Side-chain swaps in a minibinder against Salmonella ZraP

The binder covers a largely helical surface of ZraP, a signaling pathway modulator from Salmonella typhimurium, where exposed tyrosines lie beside a group of arginines and loops border the site. It is a 68-residue minibinder that meets this surface mainly through its first helix, its third helix and the loop leading into the third. All structures and changes in binding described here are computed predictions, with no laboratory measurement behind them.

Target sequence: GHHWGNNDGMWQQGGSPLTTEQQATAQKIYDDYYTQTSALRQQLISKRYEYNALLTASSPDTAKINAVAKEMESLGQKLDEQRVKRDVAMAQAGIPRGAGMGYGGCGGYGGGYHRGGGHMGMGNW

Starting binder: QSPPERPVEIFRRLMRRMMEEARRGSVGDARREFRRMAREAVREGIFDEFDVRDFMDLFYIFVLFRAN

At the start, binder Val8, Phe11, Phe47 and Phe55 gather around target Tyr34. Binder Asp48, Asp51 and Asp54 form salt bridges with target Arg83, Arg41 and Arg86, respectively. Each variant is made from, and compared with, the best design so far, called the working design.

The first variant has leucine in place of Arg39, leucine in place of Asp57 and tyrosine in place of Arg66, and is expected to be a weaker binder. Leu39 settles against target Trp125, Tyr66 reaches target Met10, Leu18 and Pro96, and position 57 in the third helix exchanges target Gly100 for Tyr109. However, the binder shifts, and its Asp51 loses a hydrogen bond to target Tyr34. Disturbance at the center may outweigh the added packing at the edges. The swaps are dropped.

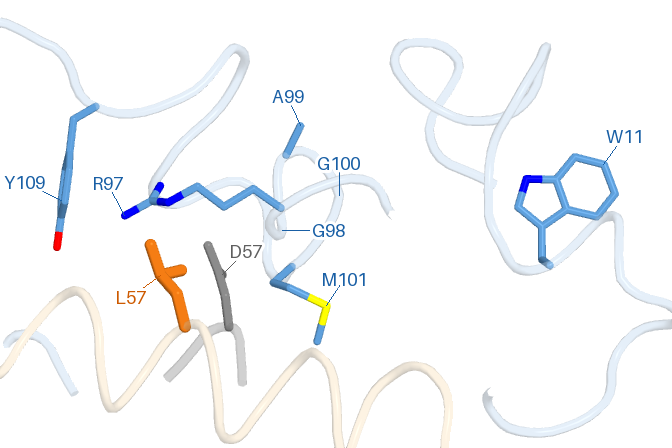
Leucine in place of binder Asp57 near target Gly100 and Tyr109, with the old side chain gray, the new one orange and target residues blue. Here and below, any dashes link polar atoms that lie close in one sampled model; the text counts only contacts that most of the models share.

Valine in place of Arg35, glutamate in place of Asp48 and tyrosine in place of Asp51 are together predicted to diminish binding greatly. Previously, Arg35 lay against target Trp125 and the two aspartates paired with target Arg83 and Arg41. The variant cannot be placed reliably, so its contacts are unknown. Losing the charge at position 51 is a plausible cause, though the other swaps may contribute.

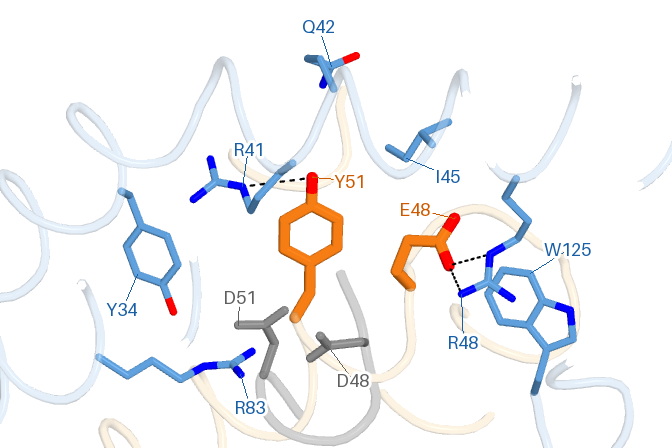
Tyrosine in place of binder Asp51 and glutamate in place of Asp48, with target Tyr34, Arg41 and Arg83.

With tyrosine in place of Phe47, phenylalanine in place of Tyr60 and serine in place of Phe65, the design is expected to be a much weaker binder. Phe47 had rested on target Tyr34 and Tyr60 on target Trp11, while Phe65 only grazed the surface. No dependable bound structure emerges to show which swap is responsible, and the starting sequence remains the working design.

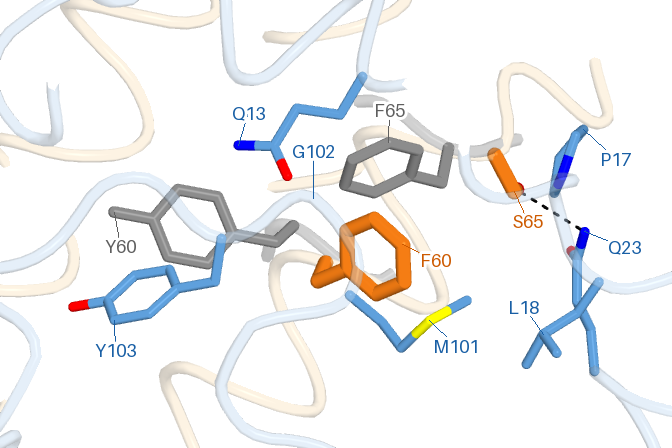
Serine in place of binder Phe65 and phenylalanine in place of Tyr60, with target Pro17, Leu18 and Tyr103.

Histidine in place of Phe50 with glutamate in place of Arg53, both in the third helix, is predicted to boost binding. His50 leans on target Arg83 as the phenylalanine did. Arg53 had no steady partner, and Glu53 only brushes target Tyr103. Elsewhere, binder Ile61 gains contact with target Ala26. These small changes explain little, although a more negative helix may suit the arginine-rich site. Both swaps enter the working design.

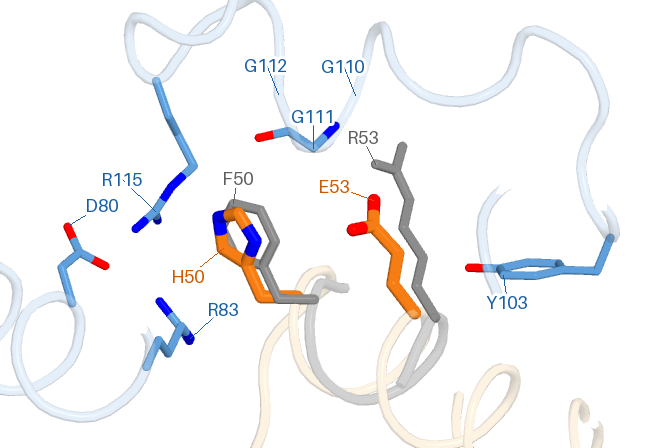
Histidine in place of binder Phe50 and glutamate in place of Arg53, with target Arg83 and Tyr103.

Asparagine in place of Val8, tyrosine in place of His50 and valine in place of Tyr60 leave predicted binding about the same. In the first helix, Asn8 preserves the contacts with target Tyr34, Thr35 and Ser38. Tyr50 stays on target Arg83 and adds a hydrogen bond to target Arg115, while Val60 still meets target Ala99. The binder shifts and its Asp57 loses a hydrogen bond to target Gly100, so gains and losses may cancel. None of the swaps is kept.

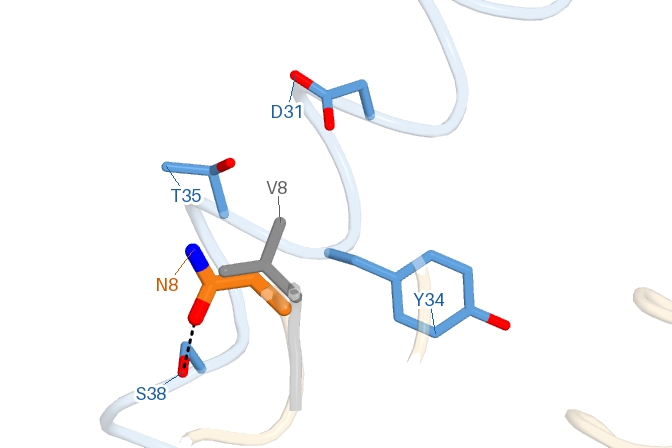
Asparagine in place of binder Val8, with target Tyr34, Thr35 and Ser38.

A variant carrying serine in place of Asp57 and arginine in place of Ile61 is expected to be a weaker binder. Asp57 had hydrogen-bonded to the backbone of target Gly100, whereas the shorter serine scarcely reaches that stretch. Arg61 keeps contact with target Leu18 and bonds to the backbone of target Pro96, but gives up target Ala26 and Gln23. Either swap could loosen this end of the third helix, and both are set aside.

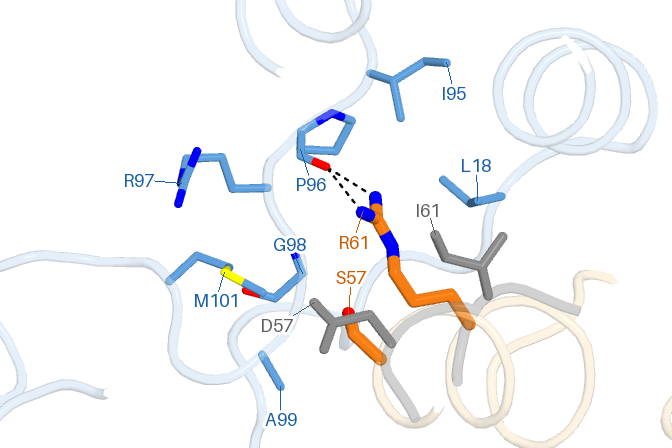
Arginine in place of binder Ile61 and serine in place of Asp57, with target Leu18, Pro96 and Gly98.

Tyrosine in place of Phe65, on its own, makes little difference to predicted binding. At the end of the third helix, Tyr65 retains the backbone hydrogen bond with target Leu18, packs more widely and bonds to the backbones of target Gly15 and Ala99. Such bonds may only repay the cost of displacing water. The working design is unchanged.

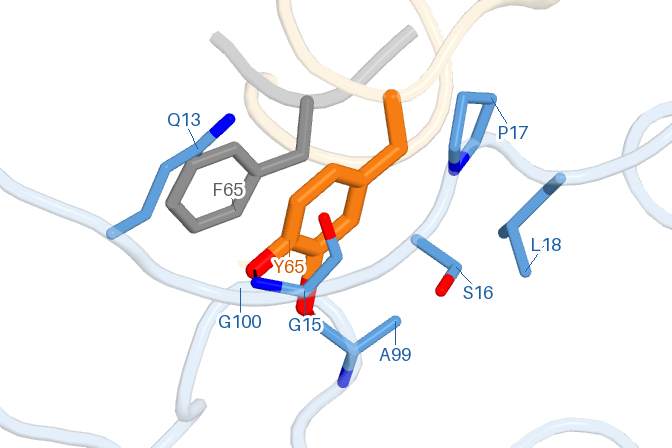
Tyrosine in place of binder Phe65, with target Gly15, Leu18 and Ala99.

Leucine in place of Arg31, glutamine in place of Phe65 and proline in place of Ala67 are expected to give a stronger binder. The contacts do not readily explain this. Position 31 lets go of target Trp4 and Tyr103, and positions 65 and 67 lose backbone hydrogen bonds to target Leu18, with Gln65 now against target Pro17. The binder moves, bringing its Arg39 and Val52 onto target Trp125. Proline might stiffen the tail, but no swap can be credited individually. All three are carried forward.

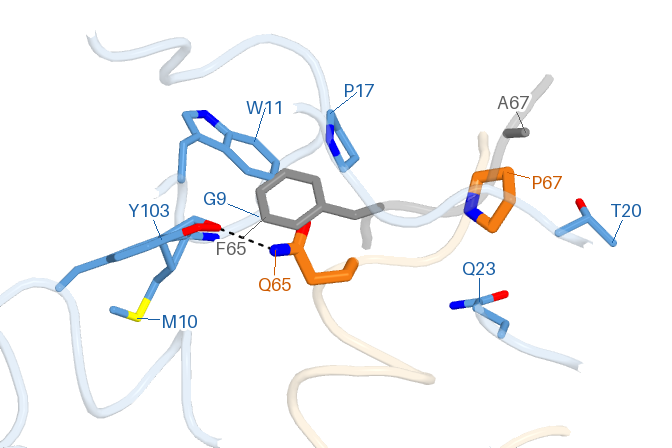
Glutamine in place of binder Phe65 and proline in place of Ala67, with target Pro17, Thr20 and Gln23.

Arginine in place of Val52 is predicted to be roughly neutral and is not adopted. This third-helix valine touched target Trp125, whereas the arginine finds no lasting partner. Binder Arg35 and Arg39 also leave that tryptophan as contacts form with target Trp4, suggesting that packing at the target's chain ends is replaceable.

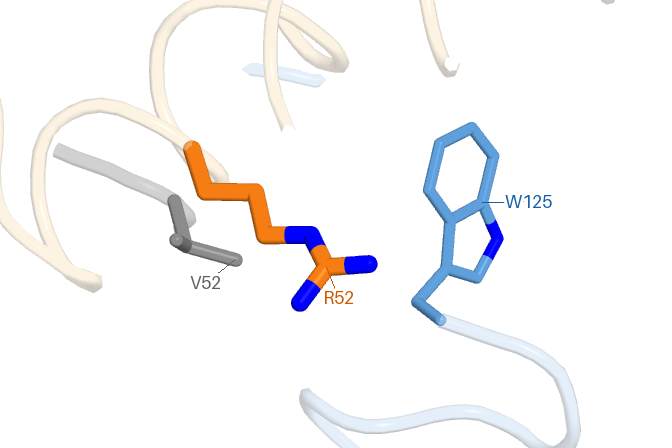
Arginine in place of binder Val52, with target Trp125.

With leucine in place of Ile61, expected binding holds about level. Both isomers lie against target Leu18 and make a backbone hydrogen bond to target Gln23, and leucine also reaches target Ile95. This hydrophobic patch seems to accept either shape. Isoleucine stays.

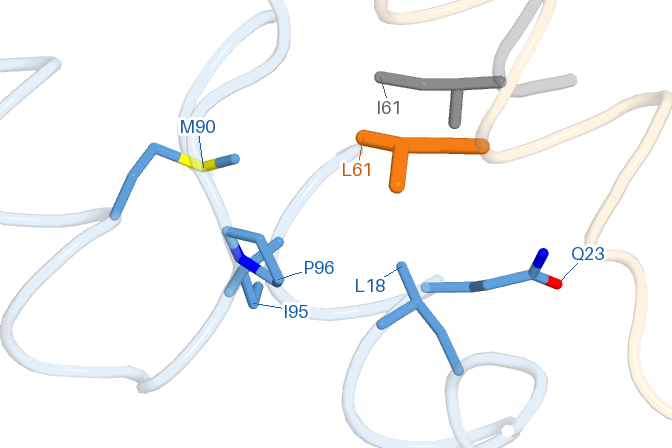
Leucine in place of binder Ile61, with target Leu18, Gln23 and Ile95.

Methionine in place of Arg35, glutamate in place of His50 and asparagine in place of Tyr60 have no clear effect on predicted binding. Glu50 forms a salt bridge with target Arg83 but sits near target Asp80, whose like charge may offset the benefit. Met35 loses the contacts with target Asn124 and Trp125, and position 60 moves from target Ala99 to Gly14. The variant is not retained.

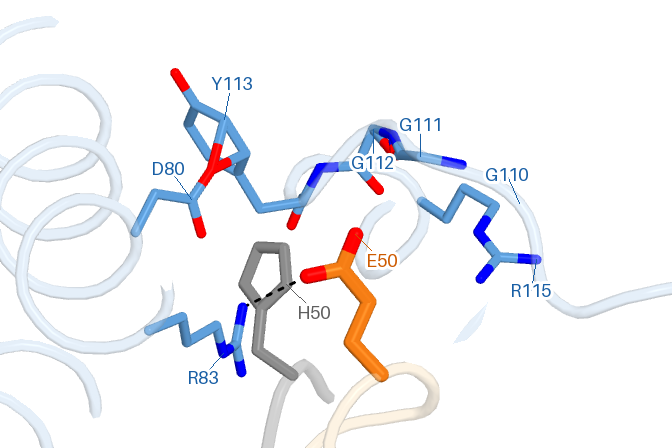
Glutamate in place of binder His50, with target Asp80, Arg83 and Tyr113.

Tyrosine in place of Glu44, leucine in place of Gly45 and glutamine in place of Asp51 are predicted to diminish binding sharply. Glu44 had no regular contact, but the backbone of Gly45 bonded to target Arg48, and Asp51 engaged target Tyr34 and Arg41. The new complex is too uncertain to inspect. Glutamine cannot form a salt bridge and leucine may strain a turn suited to glycine, so either could be responsible. The swaps are discarded.

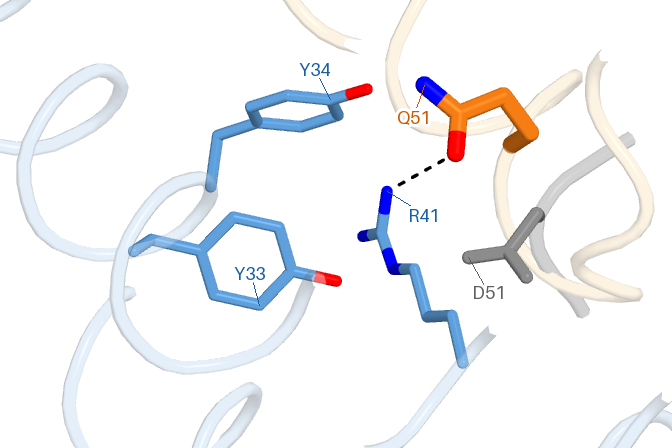
Glutamine in place of binder Asp51, with target Tyr33, Tyr34 and Arg41.

Methionine in place of Phe47, with no other swap, is expected to make a far weaker binder. The phenylalanine extends from the loop onto target Tyr34 and Arg41, and without it no trustworthy bound arrangement is found. A flexible hydrophobic chain apparently cannot stand in for the flat ring. The earlier variant containing tyrosine here hints that even an added hydroxyl is unwelcome, although it carried other swaps. Phe47 is kept.

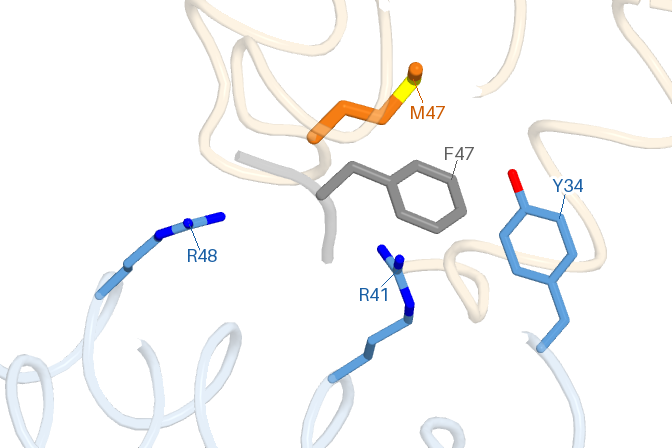
Methionine in place of binder Phe47, with target Tyr34, Arg41 and Arg48.

Tyrosine in place of Ile46, in the same loop, is predicted to boost binding. In the working design, isoleucine touched only target Ile45. Tyrosine keeps that contact, spreads onto target Arg41 and Gln42, and restores a backbone hydrogen bond to that arginine seen in the starting complex. The broader ring probably covers this part of the target helix more fully, and the swap is adopted.

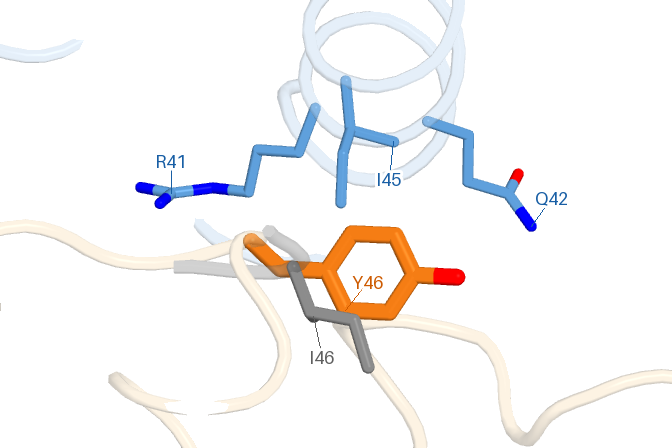
Tyrosine in place of binder Ile46, with target Arg41, Gln42 and Ile45.

This variant is the best design overall and is expected to be a much stronger binder than the start. Its new residues are Leu31, Tyr46, His50, Glu53, Gln65 and Pro67.

Final binder: QSPPERPVEIFRRLMRRMMEEARRGSVGDALREFRRMAREAVREGYFDEHDVEDFMDLFYIFVLQRPN

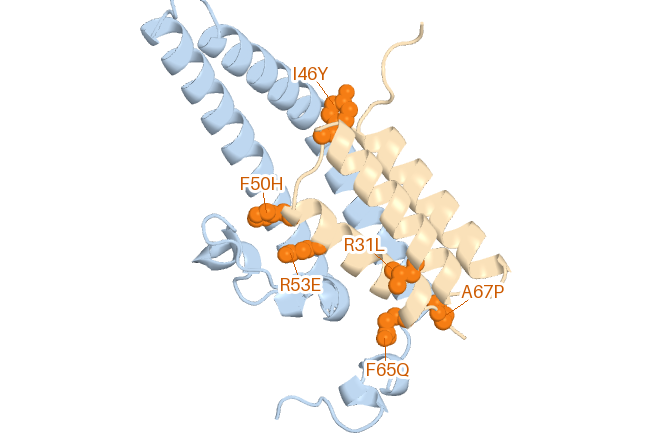
The whole final complex, with the target pale blue, the binder pale orange and side chains that differ from the start as orange spheres.

Against this surface, the predictions favor a hydrophobic center flanked by acidic side chains. The clearest preferences are phenylalanine at binder position 47, against target Tyr34 and Arg41, and tyrosine at 46, along target Arg41, Gln42 and Ile45. Binder Phe11, Phe55 and Leu58 complete the packing around target Tyr30 and Tyr34, though they are never varied. Binder Asp48, Asp51 and Asp54 pair with the target's arginines, Asp57 bonds to the target backbone, and isoleucine or leucine at 61 covers target Leu18. Binder His50 with Glu53, and Leu31 with Gln65 and Pro67, are supported only as groups.

The predictions argue against replacing binder Phe47 and, less directly because those swaps come in combinations, against removing the carboxylate at 51 or 57. They show little reward for simply adding contacts with the target's outlying loops and chain ends.